# Design review: a minibinder against a DUF402 domain-containing protein

The target is a DUF402 domain-containing protein from Staphylococcaceae.

Target sequence: MKEYNVNTYKYDNSIHYSWKSELIEESETYILLKSLPPRKLIHHTRGQTFVYDNASLEFISKSDGFTINTDIYRDGDIEYYCNICSLPILKENNINIVDLDIDMIIDKEGKYYFVDEDEFEINKIKYQYPDSLITKVNHLKENLESLYRNNVFPFDGFLLRNIENLKNYIK

Starting binder sequence: MDEREEEALEAAQELADRHSRLRNSSRFPVFSHGNRVIVTISNDSGSDRIRIEFFFRDGRIFYIRIERL

Structure prediction before any mutation:
Amino acid sequence: MKEYNVNTYKYDNSIHYSWKSELIEESETYILLKSLPPRKLIHHTRGQTFVYDNASLEFISKSDGFTINTDIYRDGDIEYYCNICSLPILKENNINIVDLDIDMIIDKEGKYYFVDEDEFEINKIKYQYPDSLITKVNHLKENLESLYRNNVFPFDGFLLRNIENLKNYIK
Amino acid sequence: MDEREEEALEAAQELADRHSRLRNSSRFPVFSHGNRVIVTISNDSGSDRIRIEFFFRDGRIFYIRIERL
Repeated sequence: MKEYNVNTYKYDNSIHYSWKSELIEESETYILLKSLPPRKLIHHTRGQTFVYDNASLEFISKSDGFTINTDIYRDGDIEYYCNICSLPILKENNINIVDLDIDMIIDKEGKYYFVDEDEFEINKIKYQYPDSLITKVNHLKENLESLYRNNVFPFDGFLLRNIENLKNYIK
Repeated sequence: MDEREEEALEAAQELADRHSRLRNSSRFPVFSHGNRVIVTISNDSGSDRIRIEFFFRDGRIFYIRIERL
């Protein structure tokens, strides 16, 4: 069983969140992980530890600039939390990712919405994002939305199949 | 409402905004006990509820336990 430290950073390389997850599968284009409750998430800037009572299935794209953390609840409901980010850098047992502010949340009925667009506007100024990065983030956001709306990998059944496998594993 | 309860309520609102089922919740009952502030967030129907315990040390939140009810 291989365990990774997943570390997220802000654009200035300050560490943001950290948590541990177990590797399910790694390919040339993605990393798939799981985290079982109690799940600990460290918020480094605030010096806070969060503890969640639900499992997570975690998808990290190696090519398309997003992650998807799927919260799996005891009643079987799920929520997808997708984050726009840099490509991951793997170093030993660490997966390092730059958080680019914007998230897309998908609820159990399949409705989605974006959050933290106001944080992106603040951080553009705070971190002096170059125009090329701003254009890239907008493209990544549109691409993620398109993948979901058109049922394209990983939304083509890949995530749902692995969610069901994880539900059966923790029974 | 005291300063710890206000801080916990602001933190709970941030957490609710990231939870798709509770993002538009309007009910945030607050209870204080020792070094903890407990906030319960529910949707309008009460069908989805999250209990959040905020633990304070030196006047600041340092540990948060989140439980779906």

Every structure and every effect on binding described here comes from a prediction model's assessment of the interface, and none has been measured.

Variant 1. The edit is A11Q, and predicted affinity for the target improves over the starting design. Ala11, in the binder's first helix, has no steady contact with the target, whereas Gln11 forms a hydrogen bond to target Gln48. The longer side chain ends in an amide that can both donate and accept hydrogen bonds, and the gain probably comes from reaching a polar partner that alanine cannot. This variant becomes the current lead.

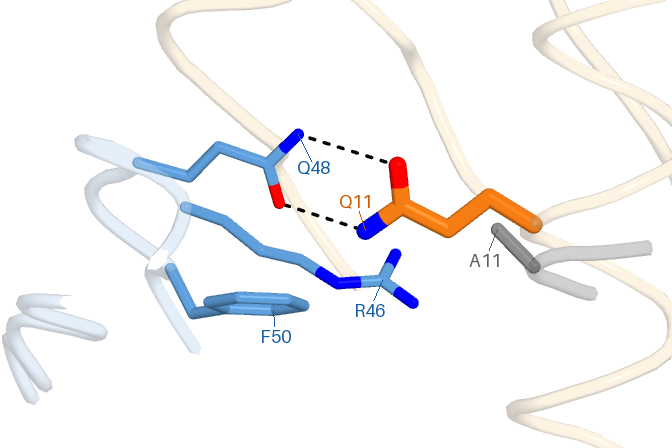
A11Q is shown with target Arg46, Gln48 and Phe50, with the old side chain in gray, the new one in orange and the target's residues in blue. Here and below, any dashes link polar atoms that lie close in one sampled model; only those that persist from model to model count as bonds in the text.

Variant 2. Against the target, R23K/I64L is predicted to perform far worse than the current lead. The model cannot place this binder with confidence, so there are no new contacts to read. In the lead, Arg23 lies in a loop and rests against target Tyr113. Ile64 lies in the binder's fourth strand, where its backbone pairs with target Thr49 and Val51 and its side chain meets target Gln48 and Phe50. Lysine keeps the charge but lacks arginine's flat guanidinium group, while leucine keeps the size but moves the branch away from the backbone. Either change could be responsible, and neither is kept.

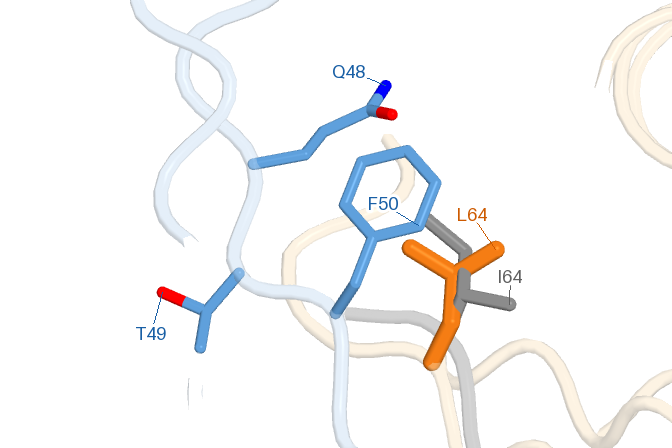
I64L is shown with target Gln48, Thr49 and Phe50.

Variant 3. With R18E/I61E, binding drops sharply, per the model, and again no reliable complex emerges. In the lead, Arg18 reaches from the first helix to form salt bridges with target Asp103 and Asp116, while Ile61, in the fourth strand, only grazes target Gln48. Glutamate at 18 would put a negative charge against those carboxylates, which makes repulsion a plausible cause. Glutamate at 61 also replaces a hydrophobic residue well suited to a strand, so the loss cannot be assigned to the charge reversal alone. The lead stands.

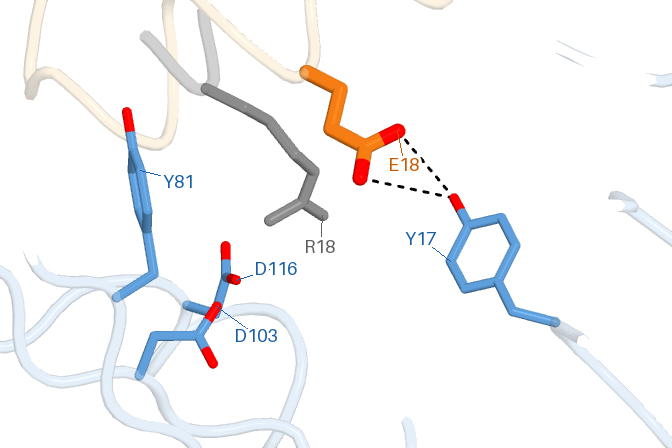
R18E is shown with target Tyr17, Tyr81, Asp103 and Asp116.

Variant 4. The model suggests that Q11G hinders recognition of the target. Gly11 makes no lasting contact, so the hydrogen bond to target Gln48 is gone. Binder Leu15 also loses its packing against target Phe50, and although binder Ser20 picks up a contact with target Asp107, that does not appear to compensate. Glycine tends to destabilize helices, which may add to the cost. Together with the alanine in the starting design, this supports a useful role for the glutamine side chain, and Gln11 stays.

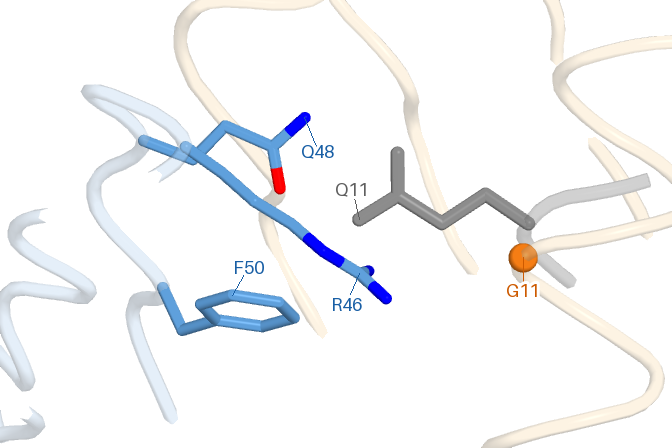
Q11G is shown with target Arg46, Gln48 and Phe50.

Variant 5. In R23L/I64F, the predicted interaction with the target is greatly weakened, with no dependable binding arrangement. Leucine removes the positive charge from the loop residue that lies against target Tyr113. Phenylalanine brings a large, rigid ring to the place where Ile64 fits against target Gln48 and Phe50, and it may crowd the paired strands. The same positions changed together in variant 2, so their effects remain entangled. Both edits are dropped.

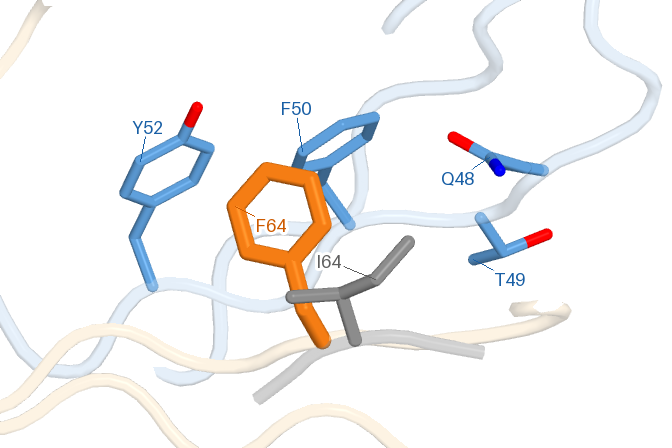
I64F is shown with target Gln48, Thr49, Phe50 and Tyr52, with the variant laid onto the earlier design's pose.

Variant 6. The edits are F62L/R65F, and predicted affinity is maintained. Both sit in the fourth strand. Leu62 keeps the backbone hydrogen bonding that Phe62 has with target Thr49, an interaction that needs no particular side chain. Phe65 settles against target Val51, which Arg65 only brushes. Elsewhere, binder Tyr63 loses its contact with that same valine, and binder Ser20 gains one with target Asp107. The packing may simply be traded between neighbors, and the lead is unchanged.

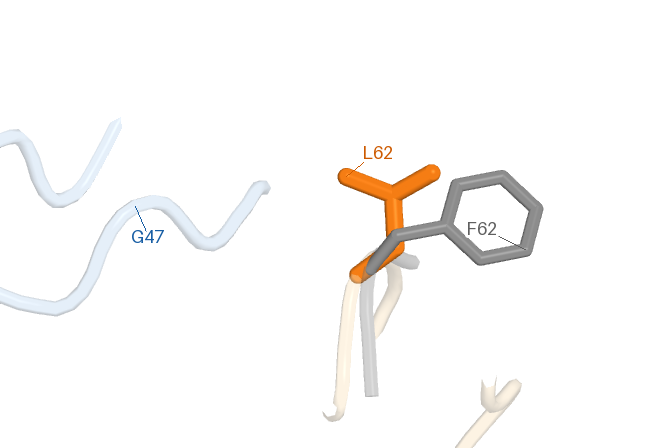
F62L is shown with target Gly47.

Variant 7. Against the target, I64V is predicted to perform on par with the current lead. Val64 retains the backbone pairing with target Thr49 and Val51 and still meets target Phe50. It gives up the contact with target Gln48, while binder Gln11 gains one with target Arg46. Valine is a methylene shorter than isoleucine but shares its branch at the beta carbon, a shape that favors strand geometry. That shared shape probably explains the tolerance, but with no gain, Ile64 stays.

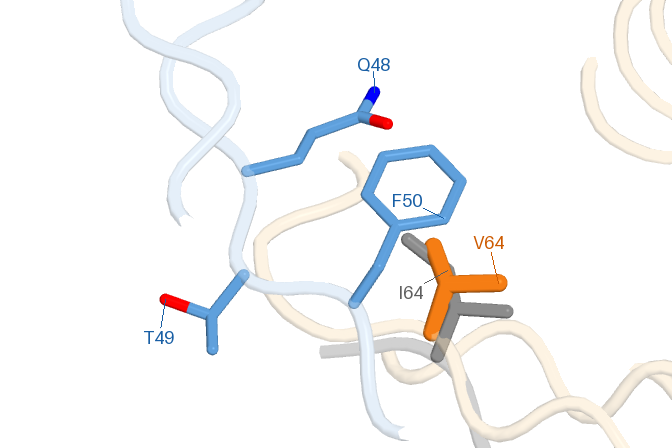
I64V is shown with target Gln48, Thr49 and Phe50.

Variant 8. With Q11E/I64Y, modelled binding falls steeply, and the binder's position on the target becomes uncertain. Glutamate has nearly the shape of Gln11, but it is charged and can only accept hydrogen bonds, which could alter the link to target Gln48. Tyrosine puts a bulky ring where the compact Ile64 meets target Phe50. The result resembles that of variant 5, which also has an aromatic residue at 64, but neither variant isolates the ring's effect. Neither edit is carried forward.

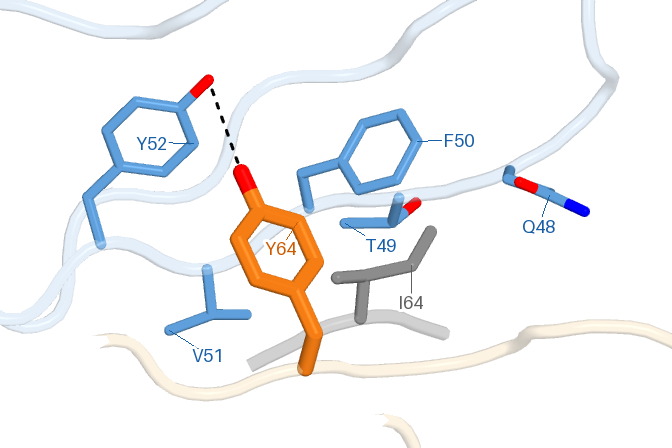
I64Y is shown with target Gln48, Thr49, Phe50, Val51 and Tyr52.

Variant 9. The model suggests that R18K/Y63F severely hinders recognition of the target, and it offers no trustworthy complex. Both edits are chemically conservative. Lysine keeps the charge of Arg18, but its single amino group may not span target Asp103 and Asp116 as a guanidinium can. Phenylalanine removes only the hydroxyl from Tyr63, which lies over target Thr49 and Val51. A specific need for arginine at 18 would fit both this result and variant 3, although each includes another edit. The lead stands.

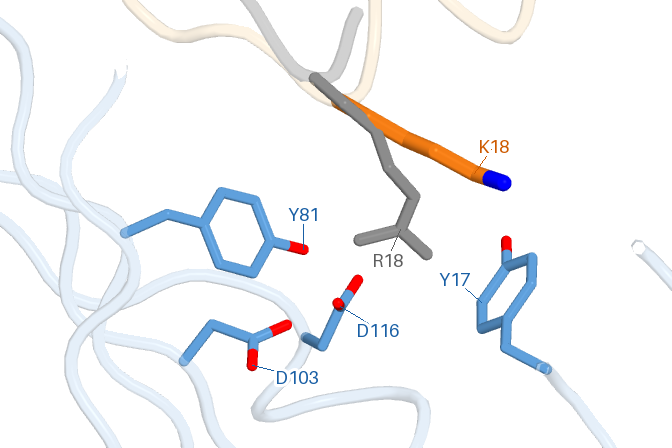
R18K is shown with target Tyr17, Tyr81, Asp103 and Asp116, with the variant laid onto the earlier design's pose.

Variant 10. In S20G, the predicted interaction with the target is preserved. Ser20, in the loop after the first helix, hydrogen bonds to target Glu79 and lies against target Tyr113. Gly20 makes only glancing contact with target Ile105 and Tyr113. Losing the hydroxyl has no evident cost, perhaps because water can satisfy the glutamate about as well. The serine side chain seems dispensable, but removing it brings no benefit, so it remains.

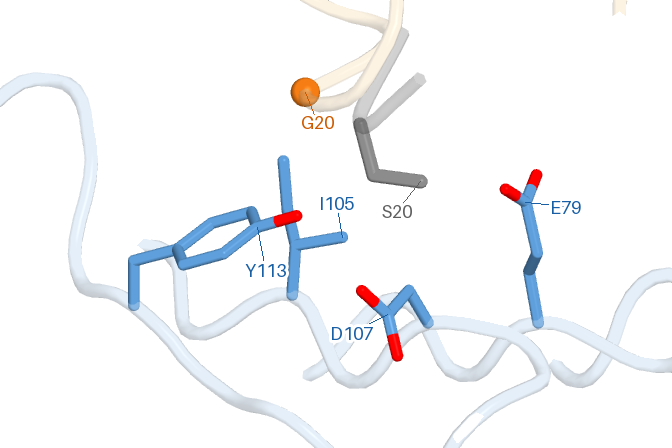
S20G is shown with target Glu79, Ile105, Asp107 and Tyr113.

Variant 11. The edit is I64M, and predicted affinity worsens greatly. Met64 keeps the same packing against target Gln48 and Phe50 and the same backbone pairing with target Thr49 and Val51. The binder even adds contacts: Arg18 hydrogen bonds to the backbone of target Tyr81, Ser20 meets target Asp107, and the Ile61 backbone hydrogen bonds to target Gln48. The contacts therefore do not explain the loss. One inference is that a flexible, unbranched side chain supports the strand less well than isoleucine or valine. This single edit shows that a change at 64 can be enough for a large predicted loss, and it is dropped.

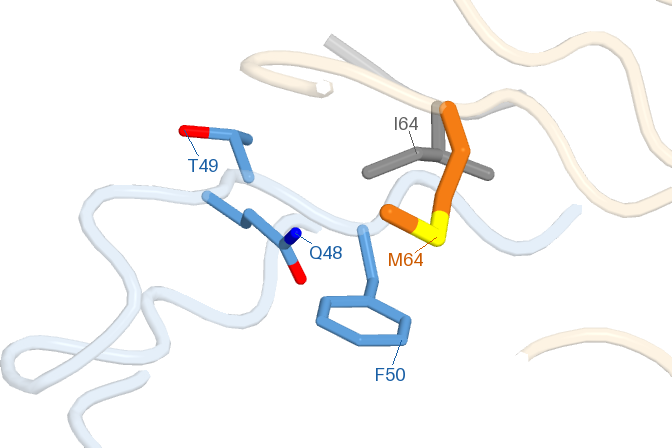
I64M is shown with target Gln48, Thr49 and Phe50.

Variant 12. Against the target, F62Y is expected to perform about as well as the current lead. Tyr62 keeps the backbone hydrogen bonding to target Thr49, and its added hydroxyl finds no steady partner on the target. As with leucine in variant 6, the position appears to contribute through its main chain. Phe62 is retained.

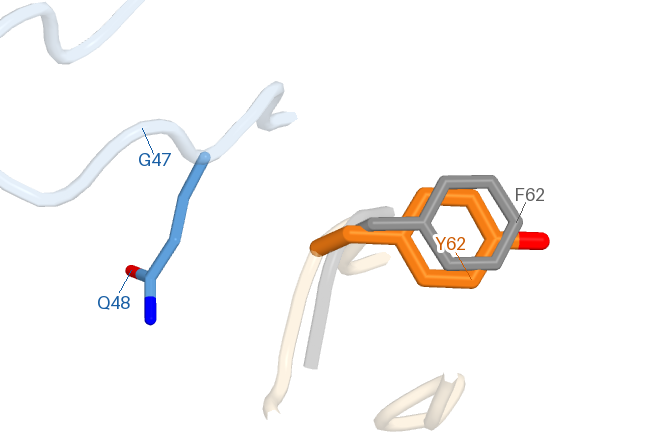
F62Y is shown with target Gly47 and Gln48.

Variant 13. With S20A/I64D, binding drops heavily, per the model, and the binder sits differently on the target. Asp64 loses the pairing with target Thr49 and Val51 and the packing against target Gln48 and Phe50. It instead makes a backbone hydrogen bond to target Asn54 and lies near the like charge of target Asp53. Ala20 loses the hydrogen bond to target Glu79 and only skims target Ile105 and Val115. Since glycine is tolerated at 20, the likelier cause is Asp64, a charged, poor strand former in a hydrophobic position. The lead is unchanged.

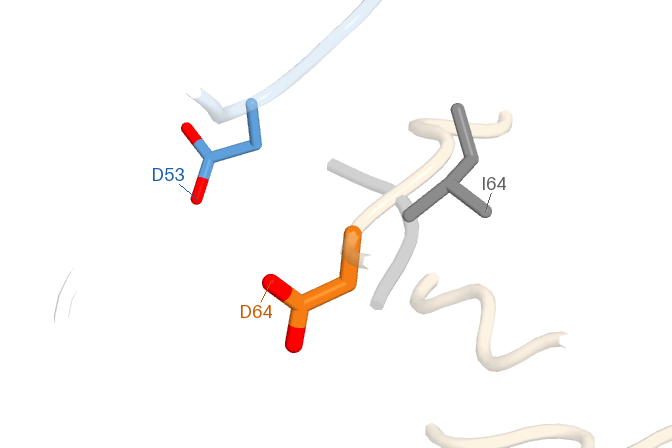
I64D is shown with target Asp53, with the old binder laid onto the new pose.

Variant 14. The model suggests that R68Q has little effect on recognition of the target. Arg68, at the end of the fourth strand, lies against target Tyr73 and forms a salt bridge with target Asp77. Gln68 keeps the tyrosine contact and replaces the salt bridge with backbone-mediated hydrogen bonds to target Asp53 and Arg74. Binder Asp48 also comes near the like charge of target Asp75. Neutral hydrogen bonds may be an adequate substitute for the charge here, but they offer no net gain, and Arg68 stays.

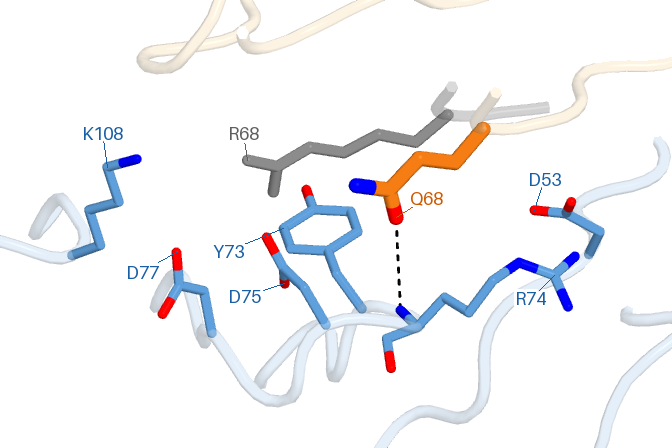
R68Q is shown with target Asp53, Tyr73, Arg74, Asp75, Asp77 and Lys108.

Variant 15. In Y63E/R65H, the predicted interaction with the target is strengthened. Glu63 lies over target Thr49 and Val51 just as Tyr63 does, presumably using the nonpolar part of its side chain, so a ring is not required there. His65 rests firmly against target Val51, where Arg65 makes only slight contact. That closer packing may help, but Phe65 also reaches the valine in variant 6 without a gain, so the contacts explain the result only in part. The credit belongs to the pair, and this variant becomes the current lead.

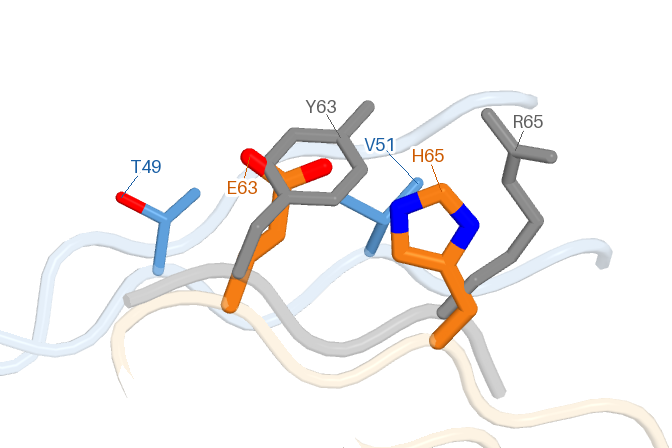
Y63E/R65H is shown with target Thr49 and Val51.

Variant 16. The edit is E67T, and predicted affinity is maintained relative to the new lead. Glu67, in the fourth strand, lies against target Asp53, bringing like charges close together. Thr67 keeps the contact and removes the charge. The lack of a gain suggests that this repulsion costs little, perhaps because solvent screens it. The edit is not carried forward.

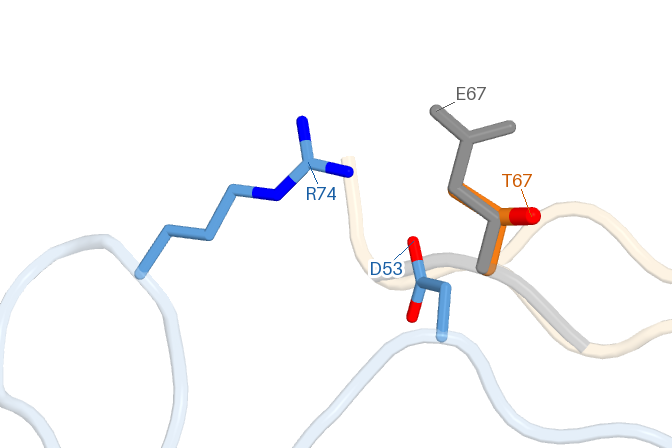
E67T is shown with target Asp53 and Arg74.

The best design overall is variant 15, which carries A11Q/Y63E/R65H. It is predicted to bind better than the starting design, and its interface is modelled with confidence.

Final binder sequence: MDEREEEALEQAQELADRHSRLRNSSRFPVFSHGNRVIVTISNDSGSDRIRIEFFFRDGRIFEIHIERL

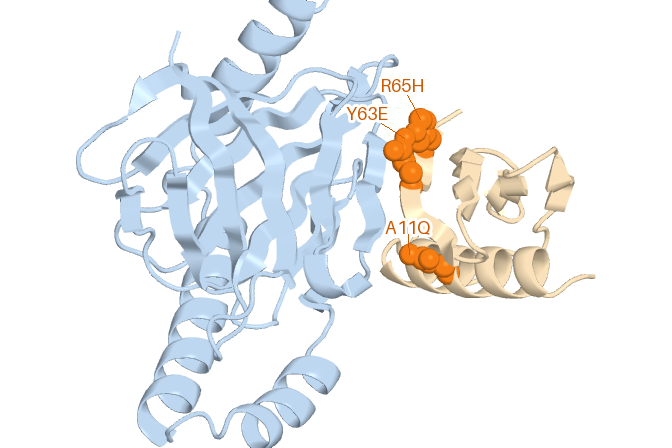
The whole final complex is shown with the target in pale blue, the binder in pale orange and the side chains that differ from the start as orange spheres.

The predictions favor a binder that pairs its own strand with the target's, using the backbone of binder residues 62, 64 and 66 against target Thr49, Val51 and Asp53. Position 64 is best served by a beta-branched hydrophobic side chain, isoleucine or valine, against target Phe50. Methionine there is strongly disfavored on its own, and leucine, phenylalanine, tyrosine and aspartate each appear only in pairs with large predicted losses. Binder Leu15 and Ile66 add hydrophobic packing on target Phe50, with Ile66 also meeting target Tyr52, although neither is tested by an edit. Over target Thr49 and Val51, the favored combination is Glu63 with His65.

From the helix, the predictions favor glutamine at 11, which reaches target Gln48 where alanine and glycine cannot. Arg18 is worth keeping against target Asp116 and nearby Asp103, as is Arg23, though the evidence for both comes only from paired edits. The final model also has untested salt bridges from binder Glu14 to target Arg46, binder Arg21 to target Glu79, and binder Asp48 to target Lys108. Binder positions 20, 62, 67 and 68 each accept a substitution with little predicted change, so they offer the most freedom, provided the strand pairing is kept.